A tryptophan in a surface loop lies at the heart of this site on MPT53, a soluble secreted antigen of Mycobacterium tuberculosis. Set against it is a three-helix minibinder of 66 residues.

Target sequence: MAADERLQFTATTLSGAPFDGASLQGKPAVLWFWTPWCPFCNAEAPSLSQVAAANPAVTFVGIATRADVGAMQSFVSKYNLNFTNLNDADGVIWARYNVPWQPAFVFYRADGTSTFVNNPTAAMSQDELSGRVAALTS

Starting binder sequence: MSEYEGLSPEERMRAMAAEYSRQLNEIFDRDRAAMSEYDRLRKELDEADDQTELMRLFLERYRRQQ

Predicted starting complex, target first:
């Protein structure tokens, strides 16, 4: 199993708790890169909430930047995002993943391989998100 | 303007949202106070469901203050 160097980071969640990216090694996981002001992030957030709730075997982690923490926290509350969201206001994790702009996804398979999806002009549909997540545990 | 010619109304809205988002990314990377000003404008105008229009209004205000 190949370790992914990009997961070797530490961060603080939007609730103030420590988070270790290494905890995701070897697990099916979805990283979601977002900002609270982006229309496409807002448009897809309900799908993230629903698909994450439907797939407890997959770990979802949101990674927010380019906003104040208060705005990030308001976004999480607005869409009832019940999975971990990280404060990346300094953009360190975004830079580590070479994410140029929001929204973006990294879909990790348990074997450590991943797929990067970034479409800055459209929200990911719930059907597409569900399909990609289902493939992580199949 | 010509870059939007031939696009459907929805395609134009997405292209505008992407362009405004590109501009906000650049501003927020260099001007941290602008992020707080954006959130204040969002709360002031109570337009939570039209993020593209909010971006446009912010960009107009920001440019005038520069």

Every structure and change in binding described here is computed, not measured.

In the starting complex, binder residues L24, N25, F28, Y38 and M55 surround that tryptophan, W37. The target also offers a nonpolar patch, P39 and F40, and a charged loop carrying R66 and D68. Each design is made from, and compared with, the best one so far, called the parent.

Design 1 makes S21Q in helix 1 and D39N in helix 2. The serine grazes target W37, P39 and Q102, and the aspartate just reaches target A71. It would seem that the pair leaves predicted affinity far lower. Q21 rests against target W37, C38 and Q102, and N39 against A71, but binder N25 and F28 lose their contacts with target R66, which may outweigh the gains.

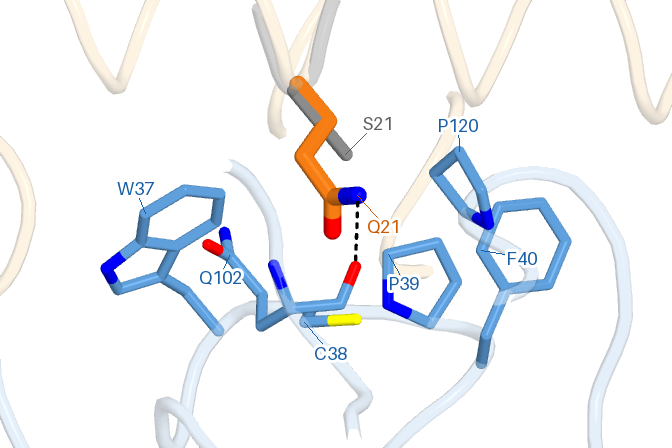
S21Q near target W37, C38 and Q102, with the old side chain gray, the new one orange and target residues blue. Throughout, dashed lines are the polar contacts of just the one model drawn; a bond that most other predictions lack is treated as absent in the text.

Design 2 makes Y38L and K43E in helix 2. The tyrosine lies against target W37, while the lysine has no lasting contact. The mutations are predicted to spare affinity, and the parent is retained. L38 still meets W37, which suggests that a sizeable aliphatic side chain can stand in for the ring.

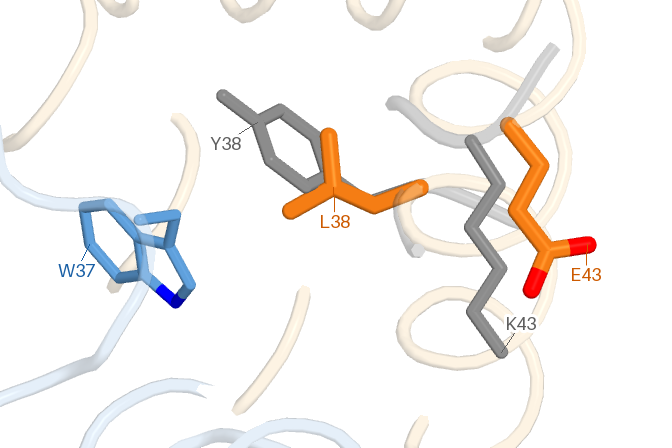
Y38L and K43E, shown with target W37.

Design 3 combines A17V, S21A and N25D in helix 1. A17 touches target F40, S21 makes only glancing contacts, and N25 lies on target W37 while hydrogen bonding to R66 and Q102. The changes yield a much weaker predicted binder. No reliable bound structure emerges, so contacts cannot tell us which mutation is responsible.

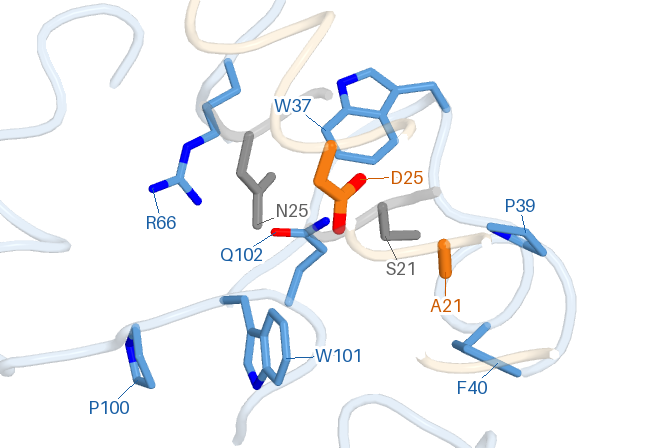
N25D and S21A laid onto the parent's pose, near target W37, R66 and Q102.

Design 4 pairs N25E with D29Y, altering that same asparagine and the helix 1 aspartate that forms a salt bridge with target R66. Following these mutations, the target is expected to be bound far worse than by the parent. E25 hydrogen bonds to target T35 and Q102, and Y29 meets W37, but the binder shifts and its R14 and A17 leave target F40. Losing the salt bridge may remove an anchor.

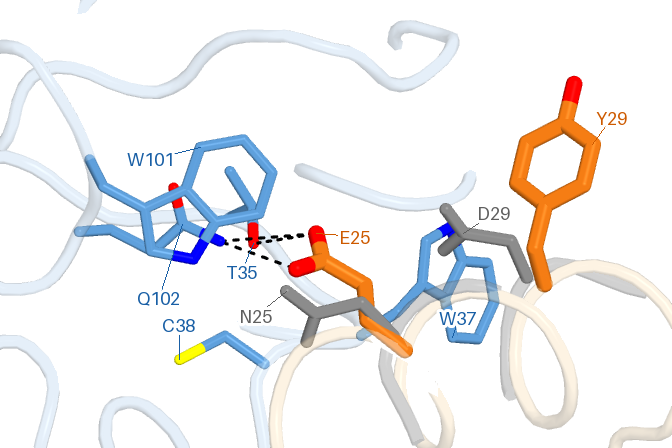
N25E and D29Y near target T35, W37 and Q102, with the parent laid onto the new pose.

Design 5 revisits S21Q and D39N and adds A48F in helix 3, where the alanine only brushes target K78. It would seem that the trio leaves predicted affinity higher, and this design becomes the parent. F48 covers target P39 and F40, Q21 reaches that patch too, and binder R14 and R42 gain hydrogen bonds to the backbone of target T121 and W37, respectively. Only A48F separates this design from design 1, so it earns the credit in this background, probably by burying nonpolar surface.

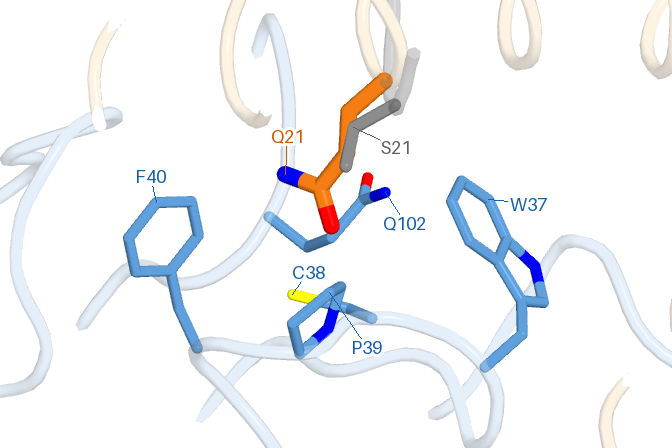
S21Q among target W37, C38, P39, F40 and Q102.

Design 6 makes S36K and Y38V in helix 2. S36 hydrogen bonds to target D68, and Y38 flanks target W37. The mutations severely compromise predicted affinity. The binder cannot be placed with confidence, so any explanation is tentative: lysine may not reproduce the serine's bond, or valine may be too short to do what leucine and tyrosine do.

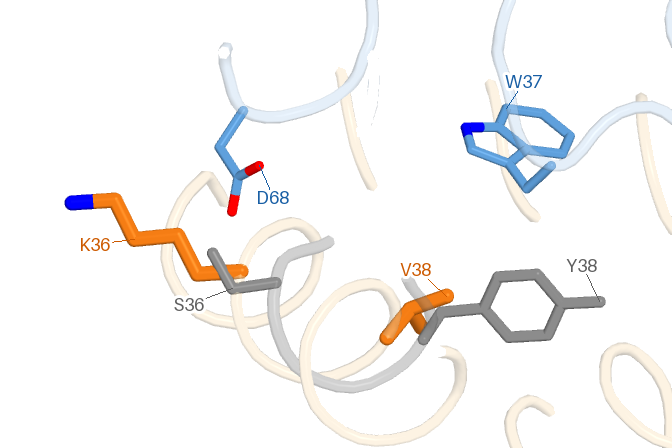
S36K and Y38V, shown with target W37 and D68.

Design 7 makes R32K and K43E, also in helix 2. R32 skims target D68 and A89, and K43 has no regular partner. The result is a stronger predicted binder, and both mutations are carried forward. K32 makes no lasting contact and E43 only grazes target A71 and S74, so the contacts do not explain the gain.

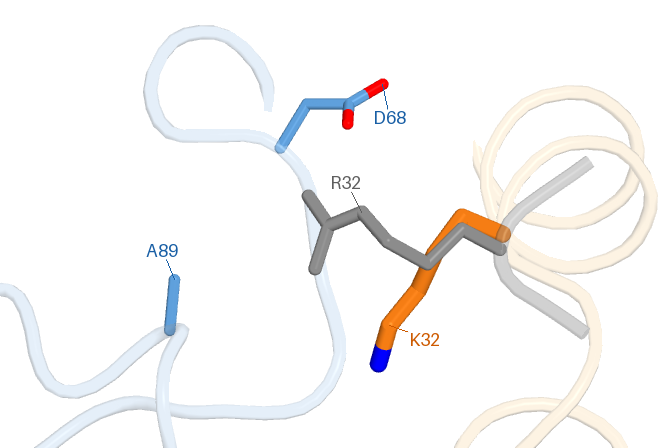
R32K near target D68 and A89.

Design 8 makes F48A and R63N in helix 3. F48 sits on target P39 and F40, whereas R63 has no steady part in the interface. After these changes, the target is expected to be bound far less well than by the parent. Neither new residue engages the target, and binder R42 loses its hold on target W37. In view of design 5, the missing ring is the likely cause.

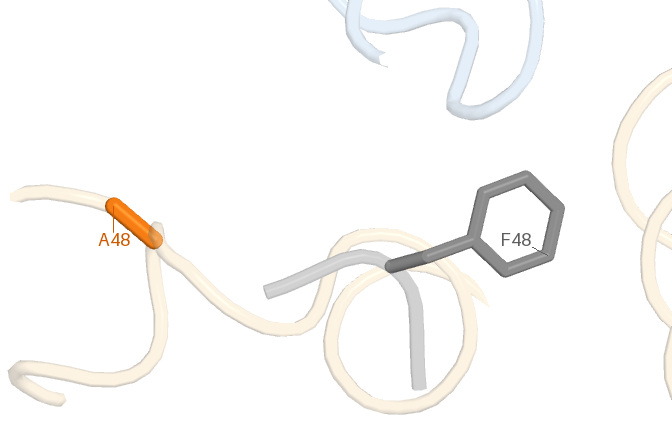
F48A, with the parent laid onto the new pose.

Design 9 makes R14T and N25F in helix 1. R14 touches target F40 and bonds to the T121 backbone; N25 touches target W37 and R66 and bonds to Q102. Computed affinity appears to end up far lower. T14 keeps the packing and F25 extends to target W94, P100 and W101, but both hydrogen bonds are gone. Extra nonpolar contact seems a poor substitute for them.

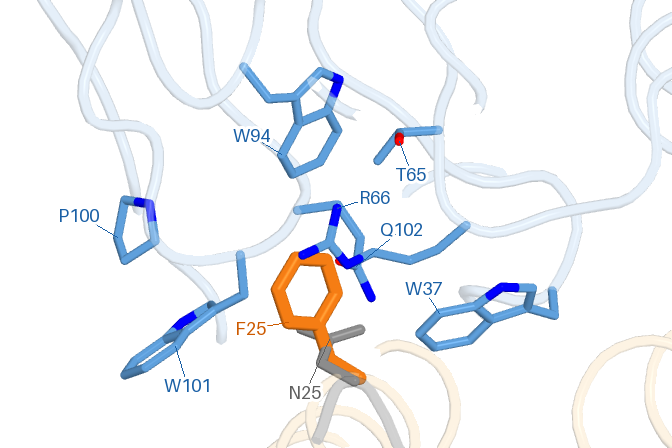
N25F among target W37, R66, W94, P100 and W101.

Design 10 makes R14M and F48I, changing two residues that both contact target F40. The mutations sharply reduce modelled affinity. M14 touches only target A122, I48 finds no stable contact, and binder S36 and R42 lose their hydrogen bonds to the target. Uncovering F40 plausibly contributes, though the two mutations cannot be separated.

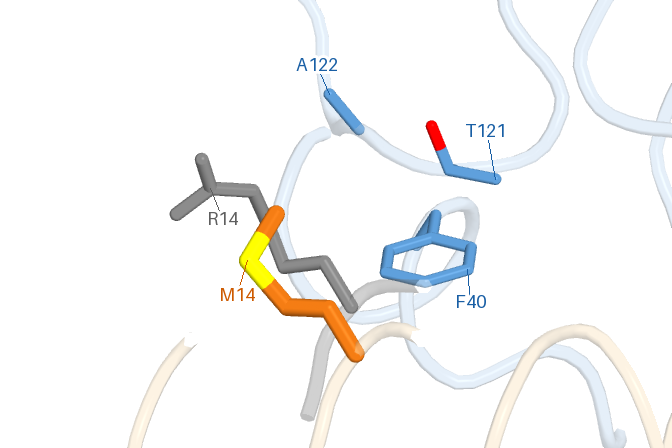
R14M near target F40, T121 and A122.

Design 11 makes L45I, at a binder loop position with no steady contact, and F48L, at the ring lying over target P39 and F40. Together they give a much weaker predicted binder. I45 stays unengaged, and L48 reaches P39 but not F40. Hydrophobicity alone may therefore be insufficient at position 48.

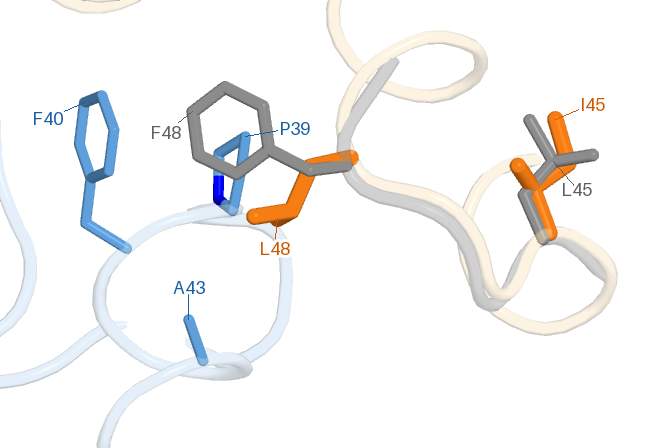
F48L and L45I, shown with target P39, F40 and A43.

Design 12 makes R22Q and Y38K. In the parent, R22 of helix 1 only brushes target W101, and Y38 rests on target W37. Following the two mutations, the target is predicted to be bound far more poorly. There is no dependable pose to inspect, but placing a charge in the largely nonpolar surroundings of W37 could be costly.

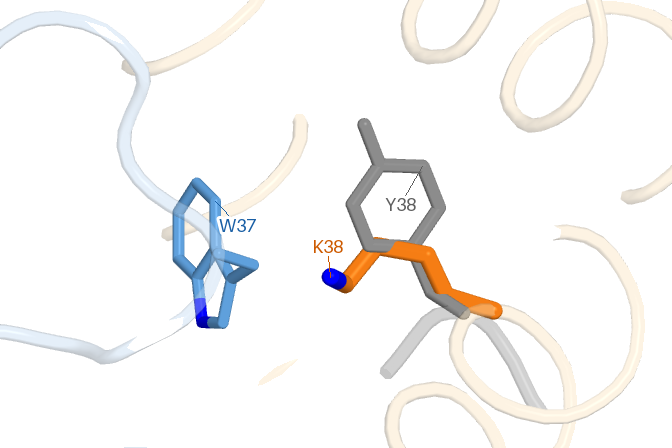
Y38K laid onto the parent's pose, beside target W37.

Design 13 combines R14M, A17E and R22N along helix 1. R14 and A17 both meet target F40, and R22 lies at the edge of target W101. It would seem that these leave predicted affinity much lower. The bound arrangement is uncertain; a carboxylate facing F40 and the loss of the arginine's hydrogen bond are both possible causes.

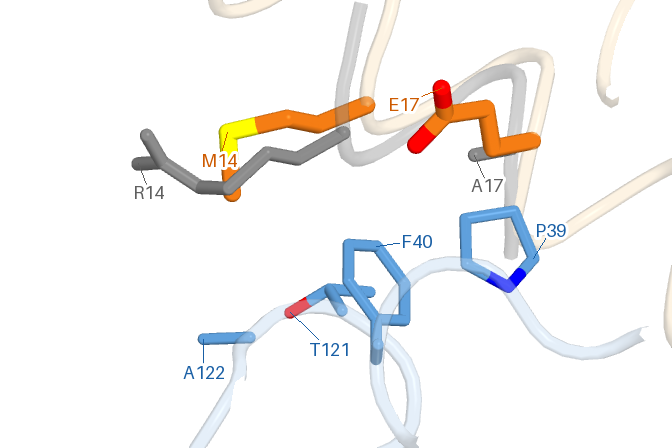
R14M and A17E near target P39, F40, T121 and A122.

Design 14 makes D29F and N39H. D29 pairs with target R66, and N39 lies against target A67 and A71. The mutations greatly compromise computed affinity, and no trustworthy complex is obtained. As in design 4, an aromatic ring replaces the charged partner of R66, although the bulkier histidine may also be at fault.

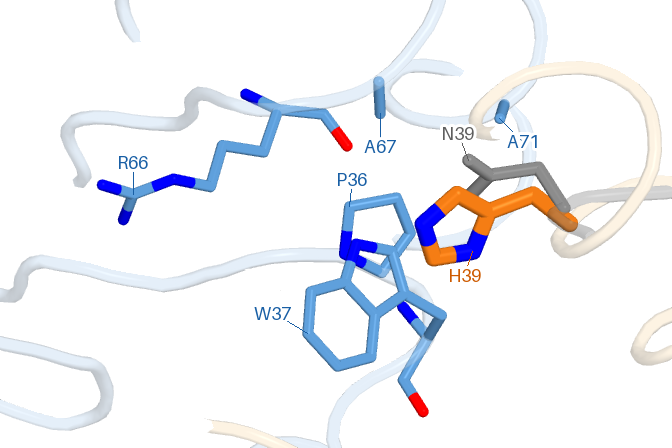
N39H laid onto the parent's pose, near target R66, A67 and A71.

Design 15 makes R42S in helix 2 and L45V in the following loop. R42 touches target W37 and bonds to its backbone, and also sits near the positive target K78; L45 has no steady contact. The pair produces a stronger predicted binder, which becomes the parent. S42 still touches W37, and binder N39 gains a hydrogen bond to the backbone of target D68. That bond and relief of charge repulsion may repay the one lost, though neither mutation is tested alone.

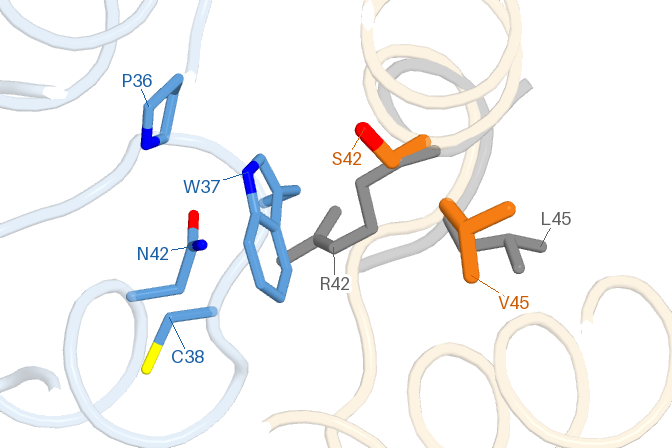
R42S and L45V near target P36, W37, C38 and N42.

Design 16 combines F28H, D29S and Q51R, whose original residues contact target W37, R66 and P39, respectively. With these changes, the target is expected to be bound far worse than by the parent. H28 stays on W37, but S29 cannot form the salt bridge. R51 hydrogen bonds to target N42 while bringing positive charge near target K78. Poorer electrostatics at both places is a reasonable explanation.

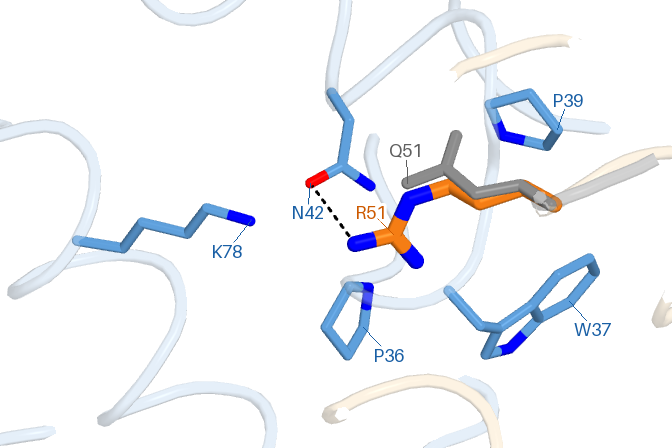
Q51R near target P39, N42 and K78.

Design 17 makes E43Q and F48Y. E43 lightly touches target A71 and S74, and F48 spans target P39 and F40. Predicted affinity would seem to be lower, though the drop is less severe than in the other designs so far that replace F48. Q43 settles on A71, and Y48 retains both of the ring's contacts, while binder A18 loses touch with F40. The added hydroxyl may suit this patch poorly, or the lost negative charge may matter.

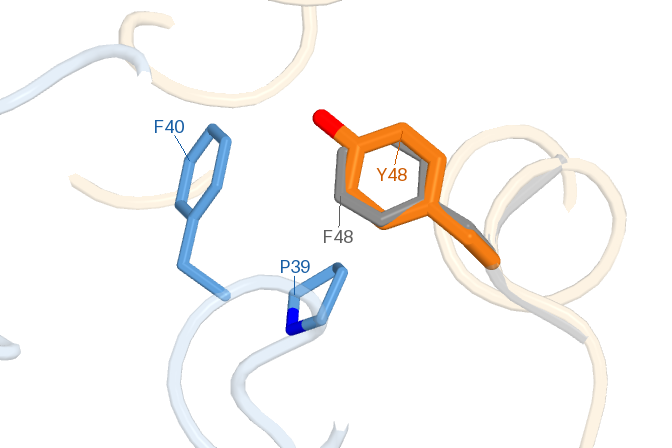
F48Y against target P39 and F40.

Design 18 combines A17V, M35L and F48N. A17 meets target F40, M35 lies along target R66 and A67, and F48 covers the nonpolar patch. The mutations cut predicted affinity steeply. V17 and L35 keep their predecessors' contacts, and N48 hydrogen bonds to the backbone of target P39, but binder positions 18, 21 and 48 all lose F40. One polar bond probably cannot repay that packing.

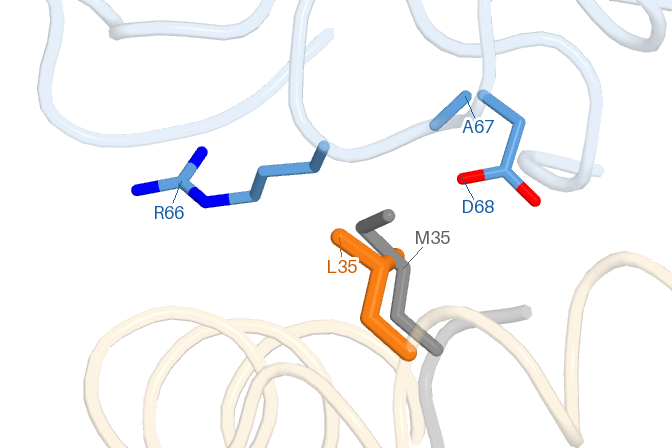
M35L beside target R66, A67 and D68.

Design 19 makes F48M and Q51P in helix 3, where both original residues touch target P39 and F48 also touches F40. The changes leave a far weaker predicted binder. P51 remains on P39, but M48 makes no lasting contact. A flexible chain seems a poor replacement for the ring, and proline may also disturb the helix.

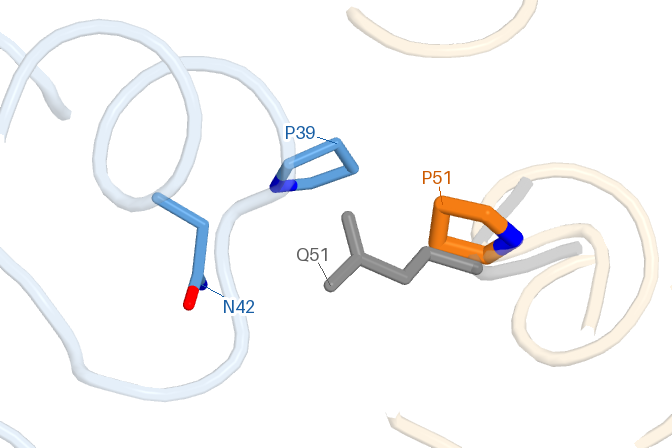
Q51P near target P39 and N42.

The best overall is design 15, which carries S21Q, R32K, D39N, R42S, K43E, L45V and A48F and is predicted to bind far better than the starting binder.

Final binder sequence: MSEYEGLSPEERMRAMAAEYQRQLNEIFDRDKAAMSEYNRLSEEVDEFDDQTELMRLFLERYRRQQ

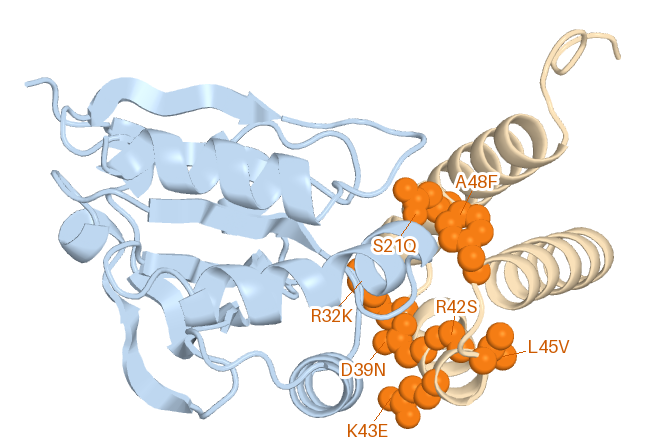
The final complex, with the target pale blue, the binder pale orange and side chains that differ from the start as orange spheres.

The predictions favor a binder that encloses target W37 and covers the neighboring P39 and F40. The clearest preference is for phenylalanine at binder position 48. Every design that replaces it fares worse, the one with tyrosine least so, although each also carries other mutations. Binder R14, A17, A18 and Q21 complete the cover of F40. Around W37, the favored lining is largely nonpolar, built from binder L24, F28, M55 and Y38, with leucine apparently acceptable at 38.

Around this core, the predictions favor matched polar groups: binder D29 for target R66, N25 and Q21 for target Q102, S36 and N39 for target D68, and R14 for the backbone of target T121. Near target K78, which pairs with binder D46, they favor keeping positive charge away from binder positions 42 and 51. Since the mutations come in groups, the cautions are inferences: avoid exchanging these polar partners for hydrophobic bulk, placing a short or charged side chain at binder position 38, or giving up the aromatic ring at 48.